Client: How does a binder cover a greasy patch without stranding the charges around it? My target, a DUF3168 domain-containing protein from Betaproteobacteria, offers a partly hydrophobic helix beside a strand, with acidic and basic side chains nearby.

The target is: MADPLAWEMALTRAEFLRLLPVAVGDAPFRIDGDGIVSNGGPPPWRIRLEDRPPRAFGPVGIPVLAVTLEVDADGAARDAFIARFLLGYQRAGG

My starting nanobody is: QVQLVESGGGLAQAGGSLRLSCAASGRTSSIYFTAWFRQPPGKEREFVAAGFSKSGSTYYADSVKGRFTISRDNAKNTVYLQMNSLKPEDTAVYYCAAVARSSFRPLDIFGYWGQGTQVTVSS

Predicted structure:
Amino acid sequence: MADPLAWEMALTRAEFLRLLPVAVGDAPFRIDGDGIVSNGGPPPWRIRLEDRPPRAFGPVGIPVLAVTLEVDADGAARDAFIARFLLGYQRAGG
Amino acid sequence: QVQLVESGGGLAQAGGSLRLSCAASGRTSSIYFTAWFRQPPGKEREFVAAGFSKSGSTYYADSVKGRFTISRDNAKNTVYLQMNSLKPEDTAVYYCAAVARSSFRPLDIFGYWGQGTQVTVSS
């Protein structure tokens, strides 16, 4: 399995989940606590979420969500999934 | 940290060509995915083209496929967008943006953005 990718994102857990279906190409998935696991479909993948303390931005706090993505694929299949995922969240938080 | 600077924008005639550059500086070895976006006048920012630093895999919006080519010069830490067969609807501010892998974790997935370069295509 290739190394996980990880980010801190400026959005809430609810906002992340709202955008997730499009970001994973409408592939079915299951939510299990802080984990999200693909329900088949190539490639298999999993995501782990962790709410972090908000980051100060002037007088307001910005939500911070830690996201870890594992994709069980190599080469072009992995690249295609990751490209779709990253582009699906390009508008999130800003 | 990473800084991105776009260049190469300007005025072109329909059917013409332009080549945009996105020069990266700072912790550039952490960049693994770079994309071009554009914002046409009065419209939301939209995806144009993207590529992975290591594998070289590329992706294009349907509206530019076959006309635009993204490429990379790793020695110069620069990503290019070759824009051929330009149309007036390609008029926009073009931005490059990068996703980095490192101990620094930006708040957005595209944690680094350039300031943009204007492309204007006249009839």
């Amino acid at each position: 399995m290739a190394d996980p990718l990880a980010w801190e994102m400026a959005l809430t857990r609810a906002e992340f989940l709202r955008l997730l279906p499009v970001a994973v190409g409408d592939a079915p998935f299951r939510i299990d606590g802080d984990g999200i696991v693909s329900n088949g479909g190539p490639p298999p993948w999993r995501i782990r979420l962790e709410d972090r303390p908000p980051r100060a931005f002037g007088p307001v706090g910005i939500p911070v969500l830690a996201v870890t993505l594992e994709v069980d694929a190599d080469g072009a299949a992995r690249d295609a999934f990751i490209a779709r995922f990253l582009l699906g969240y390009q508008r999130a938080g800003g | 940290q990473v800084q991105l600077v776009e260049s190469g924008g300007g005025l072109a005639q329909a059917g013409g060509s332009l080549r945009l550059s996105c020069a990266a500086s700072g912790r550039t070895s952490s960049i693994y995915f770079t994309a071009w976006f554009r914002q046409p006048p009065g419209k939301e920012r939209e995806f144009v083209a993207a590529g992975f630093s290591k594998s070289g895999s590329t992706y294009y919006a349907d509206s530019v496929k076959g006309r635009f080519t993204i490429s990379r010069d790793n020695a110069k830490n620069t990503v290019y967008l070759q824009m051929n067969s330009l149309k007036p609807e390609d008029t926009a501010v073009y931005y490059c943006a990068a996703v980095a892998r490192s101990s620094f974790r930006p708040l957005d997935i595209f944690g680094y953005w350039g300031q943009g370069t204007q492309v204007t295509v006249s009839s």

Consultant: Numbering runs sequentially along each chain, with no antibody scheme. Every structure and outcome here is computed, and none is measured. In the starting model, the binder's Phe33, Phe37, Phe47, Phe52 and Phe110 cover the target helix between Asp79 and Gln90, while CDR3 also reaches the strand around the target's Trp7.

Client: Could S55T, S102T and F104T give the binder a tighter hold?

Consultant: Yes, the predicted hold is tighter. In CDR2, Thr55 keeps serine's hydrogen bond to the target's Asp79 and adds packing against it. In CDR3, Thr102 grazes the target's Ala6. Thr104 lies against the target's Glu8 and makes a backbone hydrogen bond to its Arg55, where phenylalanine had no steady contact. The binder's Arg101 also gains a salt bridge to the target's Asp3. The three mutations share the credit, and this variant becomes the current lead.

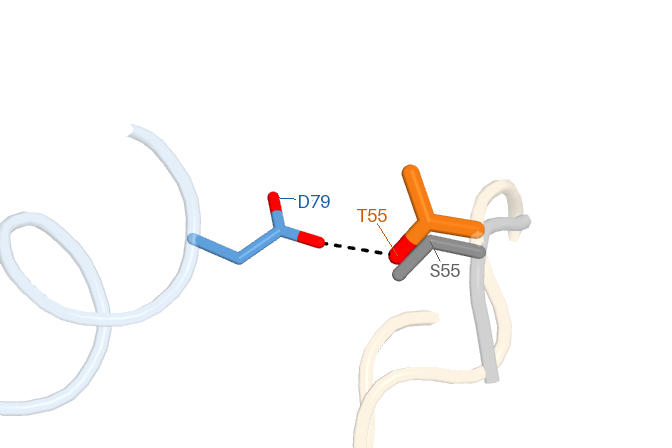
S55T beside the target's Asp79, with the old side chain gray, the new one orange and target residues blue. Dashes in these pictures mark polar contacts in a single prediction; the discussion ignores those that don't recur across predictions.

Client: With Y32V, F33H and L107T, would it lose grip?

Consultant: Yes, the predicted grip loosens greatly, and no reliable pose emerges. In the current lead, CDR1's Tyr32 rests on the target's Leu5 and Ile82, and Phe33 on its Ala83, Leu86 and Leu87. CDR3's Leu107 sits against the target's Ala10 and Arg55. Smaller or more polar replacements probably cover these surfaces poorly.

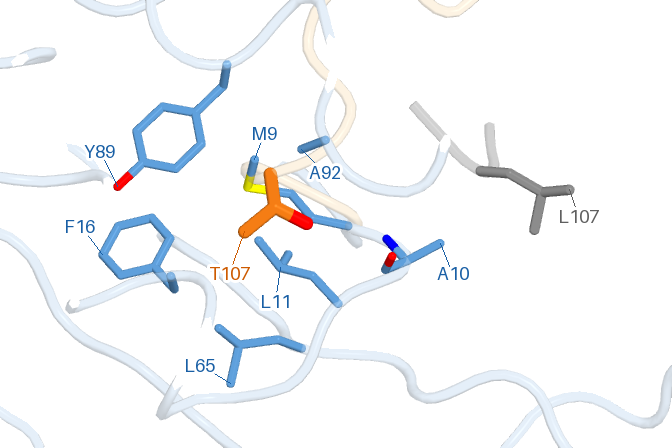
L107T, overlaid on the earlier pose, near the target's Met9, Ala10 and Tyr89.

Client: I'm considering ordering S57K, R101Y, T102W and S103L together. Better or worse?

Consultant: Far worse in the prediction, with no dependable placement. Lysine might seem to suit the target's Asp79, but it replaces a short hydrogen bond from the binder's Ser57. The variant also removes Arg101's salt bridge and adds bulk where the binder's Ser103 pairs its backbone with the target's Ala6 and Glu8. Any of these could be responsible.

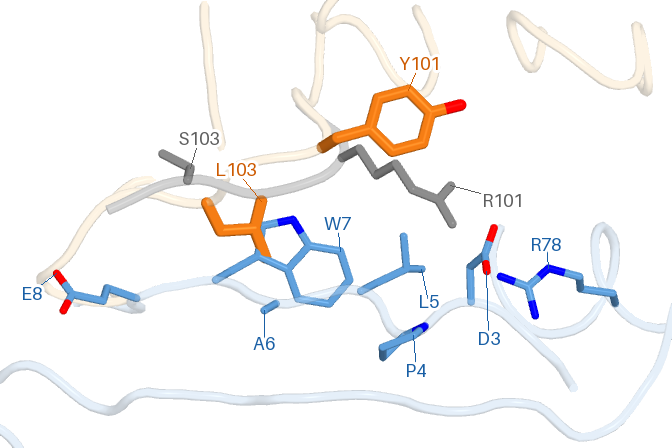
R101Y and S103L, superimposed on the earlier pose, along the target's Asp3 to Glu8.

Client: Could Y32I, F52N and V99W tighten the hold?

Consultant: No, the modelled hold is much looser and the pose uncertain. The binder's Phe52 normally lies across the target's Asp79, Ile82 and Ala83, and asparagine offers far less nonpolar surface. Position 32 loses its ring too, while tryptophan may crowd the space that the binder's Val99 occupies against the target's Trp7 and Leu86.

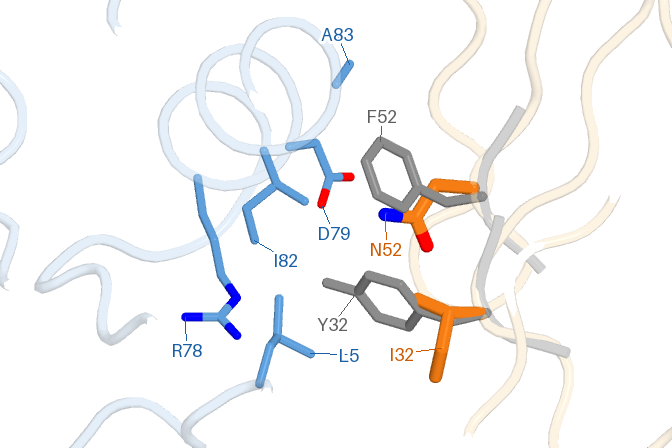
F52N and Y32I, placed on the earlier pose, near the target's Leu5, Asp79, Ile82 and Ala83.

Client: Would D108N alone cost it grip?

Consultant: No, its predicted grip tightens, and this is now the current lead. CDR3's Asp108 only brushes the target's last residues, Ala92 to Gly94; Asn108 brushes the target's Glu8 and Ala92. Those light contacts explain little, and the binder's Arg101 even loses its salt bridge. My inference is that removing a negative charge near the target's Glu8 helps.

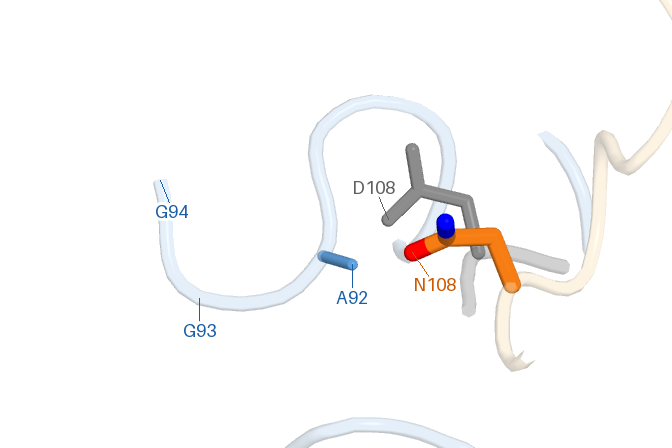
D108N beside the target's Ala92, Gly93 and Gly94.

Client: Does a variant with F52Y, T102F and I109D bind better or worse?

Consultant: Predicted binding drops steeply, leaving no trustworthy pose. CDR3's Ile109 nestles among the target's Trp7, Met9, Leu86 and Tyr89, where burying an aspartate should be costly. However, the binder also gains a hydroxyl at 52, by the helix, and a ring at 102, by the target's Ala6, so the blame is unresolved.

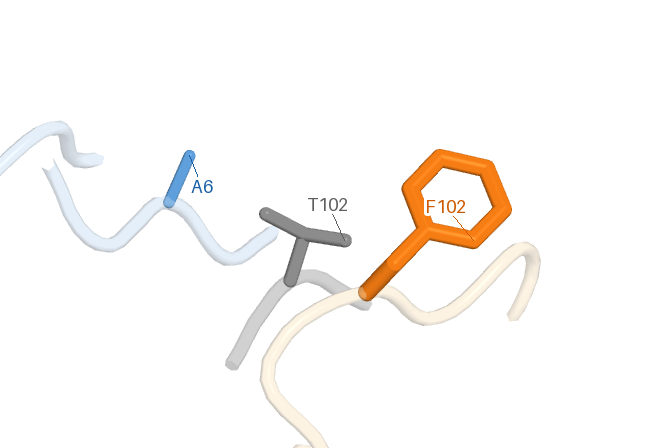
T102F, overlaid on the earlier pose, beside the target's Ala6.

Client: Might Y32F, S57I, Y59S and F110W give a tighter hold?

Consultant: No, the computed hold is far looser, without a settled pose. Isoleucine cannot replace Ser57's hydrogen bond to the target's Asp79, and serine is probably too short to reach the helix backbone as the binder's Tyr59 does. The binder also loses Tyr32's hydroxyl and enlarges Phe110, which lies on the target's Leu86, Leu87 and Gln90.

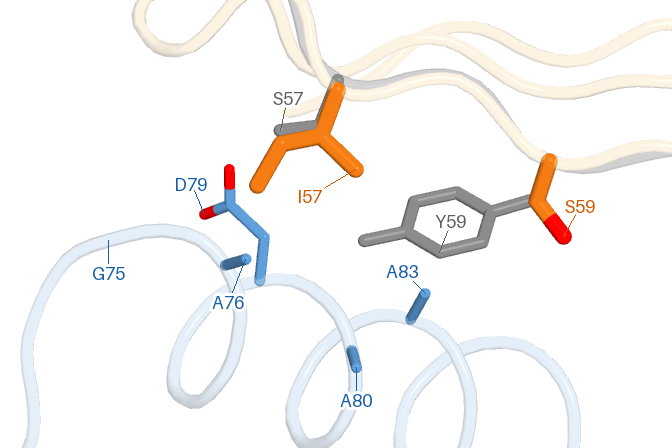
Y59S and S57I, set on the earlier pose, near the target's Asp79, Ala80 and Ala83.

Client: Would Y32E, F52W, S57Y and L107N loosen its grip?

Consultant: Yes, severely in the prediction, which cannot place the binder reliably. Glutamate brings charge toward the target's Leu5 and Ile82, and two larger rings must fit around its Asp79. Asparagine also replaces the binder's Leu107, which spreads over the target's Glu8, Met9, Ala10, Arg55 and Val64. Both crowding and misplaced polarity are plausible.

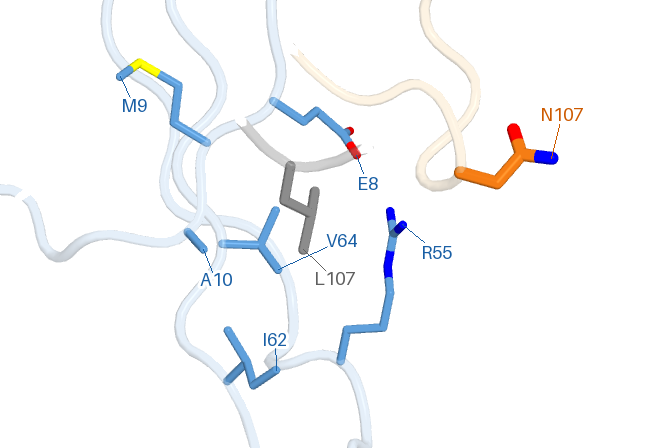
L107N, superimposed on the earlier pose, among the target's Glu8, Met9, Ala10, Arg55 and Val64.

Client: What about ordering V99I, T102S, N108D and I109S?

Consultant: That variant is predicted to bind far worse. The binder's Ser109 only skims the target's Trp7 and Tyr89, giving up isoleucine's packing on Met9 and Leu86. Ile99 keeps the target's Leu86 but loses Trp7, Ser102 drifts from its Ala6, and the charge returns at 108. Two backbone bonds to the strand disappear while another forms, suggesting that CDR3 shifts as its hydrophobic support thins.

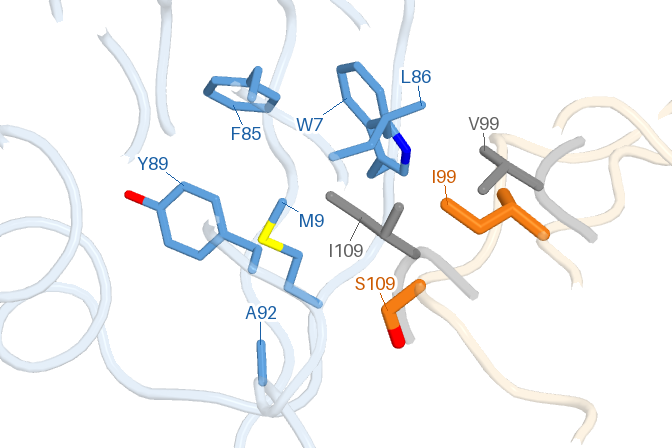
I109S and V99I near the target's Trp7, Met9, Leu86 and Tyr89.

Client: Could F33M, A100R, T102S and I109P tighten the hold?

Consultant: Yes, the modelled hold is tighter, making this the current lead. Met33 keeps the target's Ala83 and Leu86 but releases Leu87, which the binder's Tyr59 takes up while giving up its bonds to the helix backbone. Arg100 keeps alanine's backbone bond to the target's Trp7, and Ser102 still touches its Ala6. Pro109 covers the target's Trp7, Met9 and Leu86, though not Tyr89. The contacts don't explain the gain; proline may stiffen the loop usefully, but it isn't isolated here.

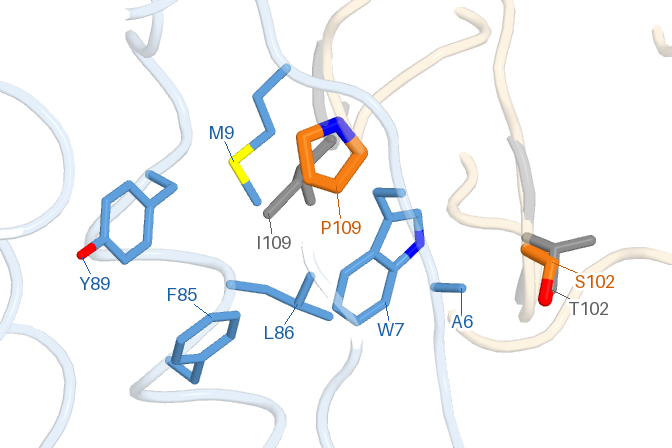
I109P and T102S near the target's Ala6, Trp7, Met9 and Leu86.

Client: If M33F, S53W, T55S and T104P were made, would it lose grip?

Consultant: Yes, its predicted grip loosens sharply. Phe33 reaches the same target residues as methionine, and position 53 makes no steady contact before or after. Ser55 keeps the hydrogen bond to the target's Asp79 but loses the packing. Pro104 only grazes the target's Glu8 and Arg55, and the backbone bond to the latter is gone. Those losses are the likeliest causes.

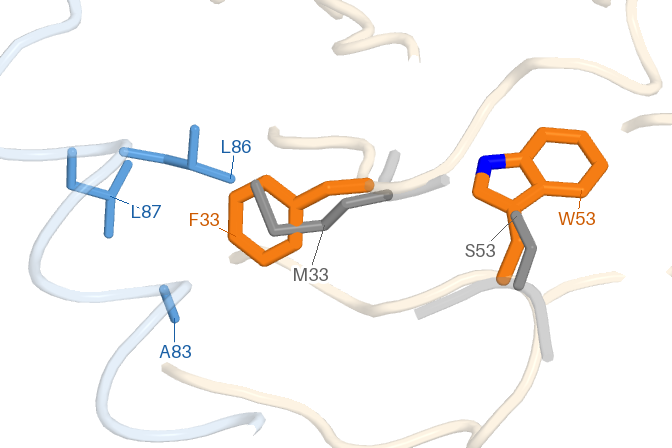
M33F and S53W, with the target's Ala83, Leu86 and Leu87.

Client: Is Y32V with F52W, S57T and R100G a better or worse order?

Consultant: Much worse by prediction, and the binder's position is left in doubt. Valine shortens the side chain spanning the target's Leu5 and Ile82, while tryptophan and threonine add bulk near its Asp79. Glycine can still form a backbone bond to the target's Trp7, but may make CDR3 too flexible. I can't separate these effects.

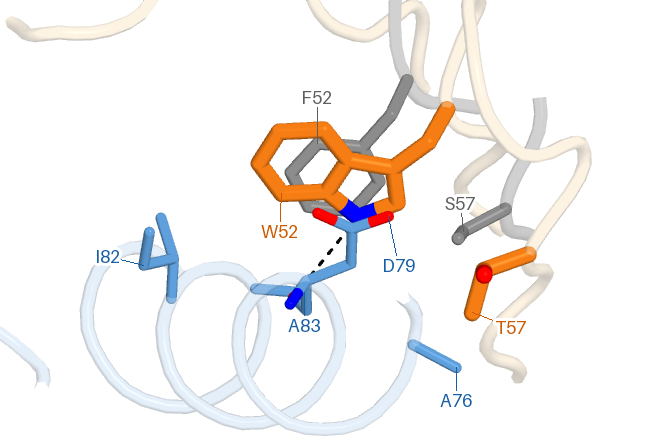
F52W and S57T near the target's Ala76, Asp79, Ile82 and Ala83.

Client: Could F52Y on its own give a tighter hold?

Consultant: No, the predicted hold is far looser, and no convincing pose survives. The only addition is a hydroxyl on the ring lying against the target's Asp79, Ile82 and Ala83. I infer that there is no room or suitable partner for it. This mutation alone could account for the earlier result that included it.

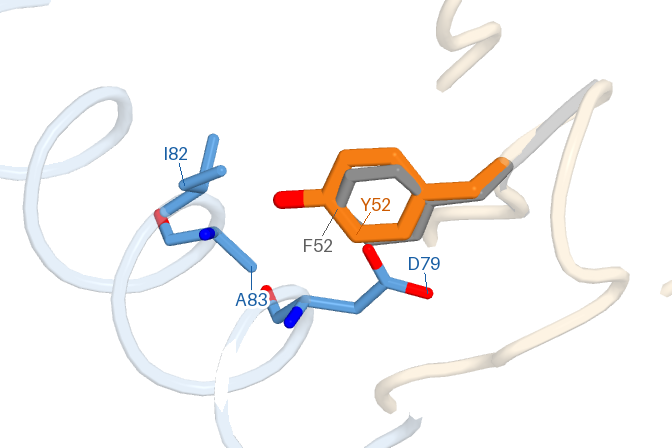
F52Y, overlaid on the earlier pose, against the target's Asp79, Ile82 and Ala83.

Client: Would Y32F, S102A and F110R cost it grip?

Consultant: Yes, a great deal in the model, with no reliable arrangement. Two mutations remove hydroxyls, from the binder's Tyr32 near the target's Leu5 and from its Ser102 by the target's Ala6. The third swaps a ring for a charge against the target's Leu86 and Leu87. That looks the harshest, though it isn't tested alone.

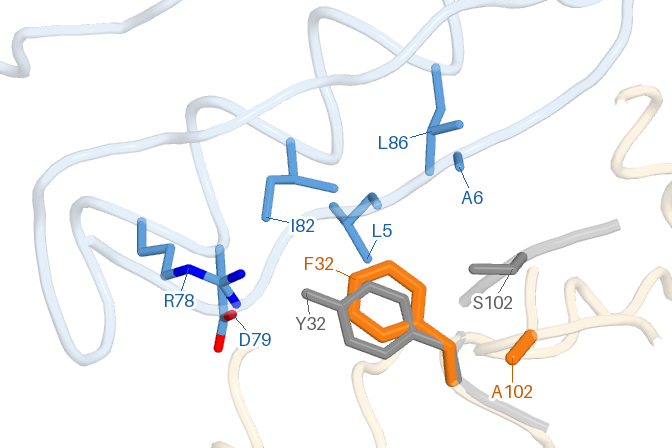
Y32F and S102A, placed on the earlier pose, near the target's Leu5, Ala6 and Ile82.

Client: Would R101Y, S103F, L107K and F110R bind better or worse?

Consultant: Expected binding falls drastically, and the pose is unresolved. Tyrosine removes a like-charge pairing between the binder's Arg101 and the target's Arg78, but this stretch of CDR3 bonds to the target's backbone at Pro4, Ala6 and Glu8, and new rings may disturb it. Charges also replace the binder's Leu107 and Phe110, with the lysine close to the target's Arg55.

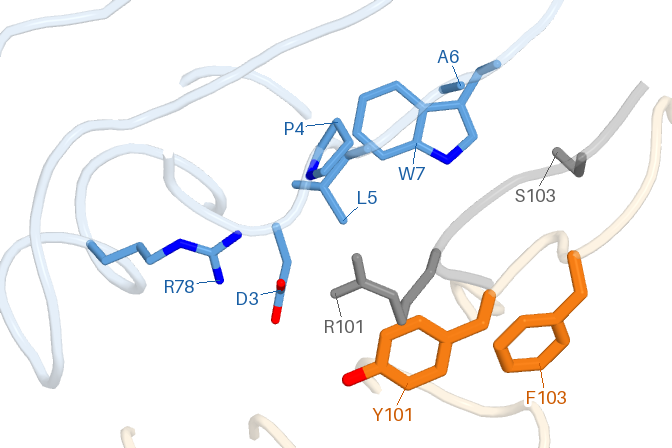
R101Y and S103F, set on the earlier pose, near the target's Asp3 to Trp7 and Arg78.

Client: Could T104G tighten the hold?

Consultant: No, the predicted hold stays similar, so the current lead stands. Glycine loses threonine's packing on the target's Glu8 but retains the backbone bond to its Arg55. The binder's Met33 also slips off the target's Ala83. At 104, the backbone seems to matter more than the side chain.

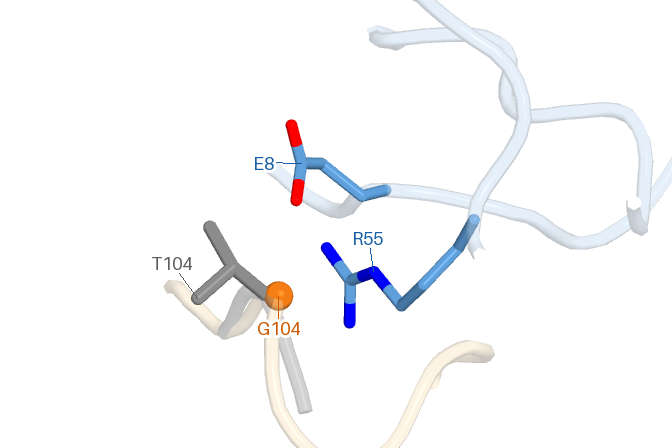
T104G beside the target's Glu8 and Arg55.

Client: Would P109F lose grip?

Consultant: Yes, the computed grip loosens. Phenylalanine keeps the target's Trp7, Met9 and Leu86 and adds Phe85 and Tyr89. Elsewhere, though, the binder's framework Glu44 loses its salt bridge to the target's Arg91, and its Tyr59 moves from the target's Leu87 toward Asp79. The larger ring may shift the whole binder, so touching more residues need not help.

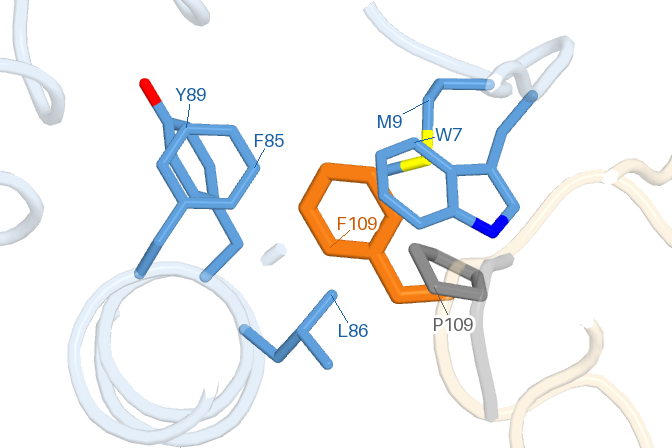
P109F among the target's Trp7, Met9, Phe85, Leu86 and Tyr89.

Client: Should I order M33F, R100L, T104P and G111A?

Consultant: The prediction is far worse binding. Phe33 keeps the target's Leu86 but loses Ala83. Leu100 preserves the backbone bond to the target's Trp7, and position 111 has no steady contact either way. Pro104 again loses the bond to the target's Arg55, and the binder's Ser102 leaves the target's Ala6. Proline may distort this stretch, but it appears only alongside M33F, so neither is isolated.

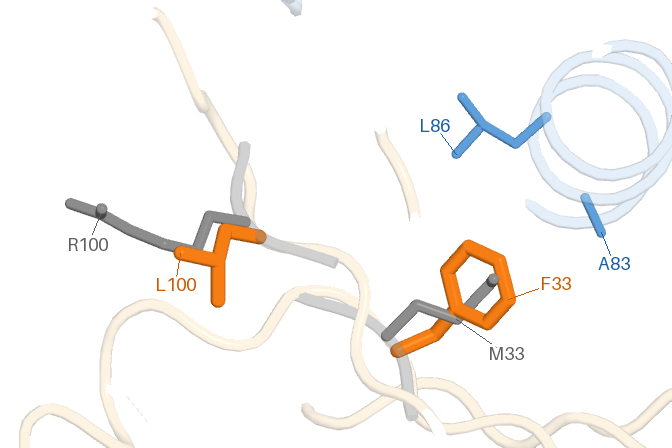
M33F and R100L, with the target's Ala83 and Leu86.

Client: Which design comes out best overall?

Consultant: The current lead, carrying F33M, S55T, A100R, F104T, D108N and I109P, with position 102 back at serine. It is predicted to bind far better than the start, and its modelled interface is confident.

Its sequence is: QVQLVESGGGLAQAGGSLRLSCAASGRTSSIYMTAWFRQPPGKEREFVAAGFSKTGSTYYADSVKGRFTISRDNAKNTVYLQMNSLKPEDTAVYYCAAVRRSSTRPLNPFGYWGQGTQVTVSS

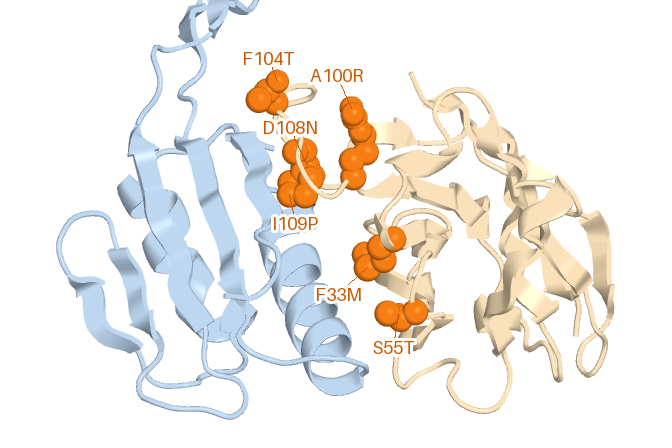
The final complex, with the target pale blue, the binder pale orange and side chains that differ from the start as orange spheres.

Client: So what does this target want from a binder?

Consultant: The predictions favor nonpolar cover for the target's Ile82, Ala83, Leu86 and Leu87, supplied by the binder's Tyr32, Met33, Phe37, Phe47, Phe52, Tyr59 and Phe110. Small hydroxyl side chains at binder positions 55 and 57 suit the target's Asp79, and Glu44 pairs with its Arg91.

Along the strand, they favor backbone hydrogen bonds from CDR3 positions 100, 101, 103 and 107, with Val99, Leu107 and a compact Pro109 packing around the target's Trp7 and Met9. Position 104 accepts threonine or glycine, and 108 prefers neutral asparagine to aspartate.

The clearest things to avoid are tyrosine at 52 and phenylalanine at 109, each tested alone. With less certainty, because they come in combinations, the predictions also disfavor replacing Tyr32, bulk at 57 or 103, proline at 104, and polar or charged side chains at 107, 109 and 110.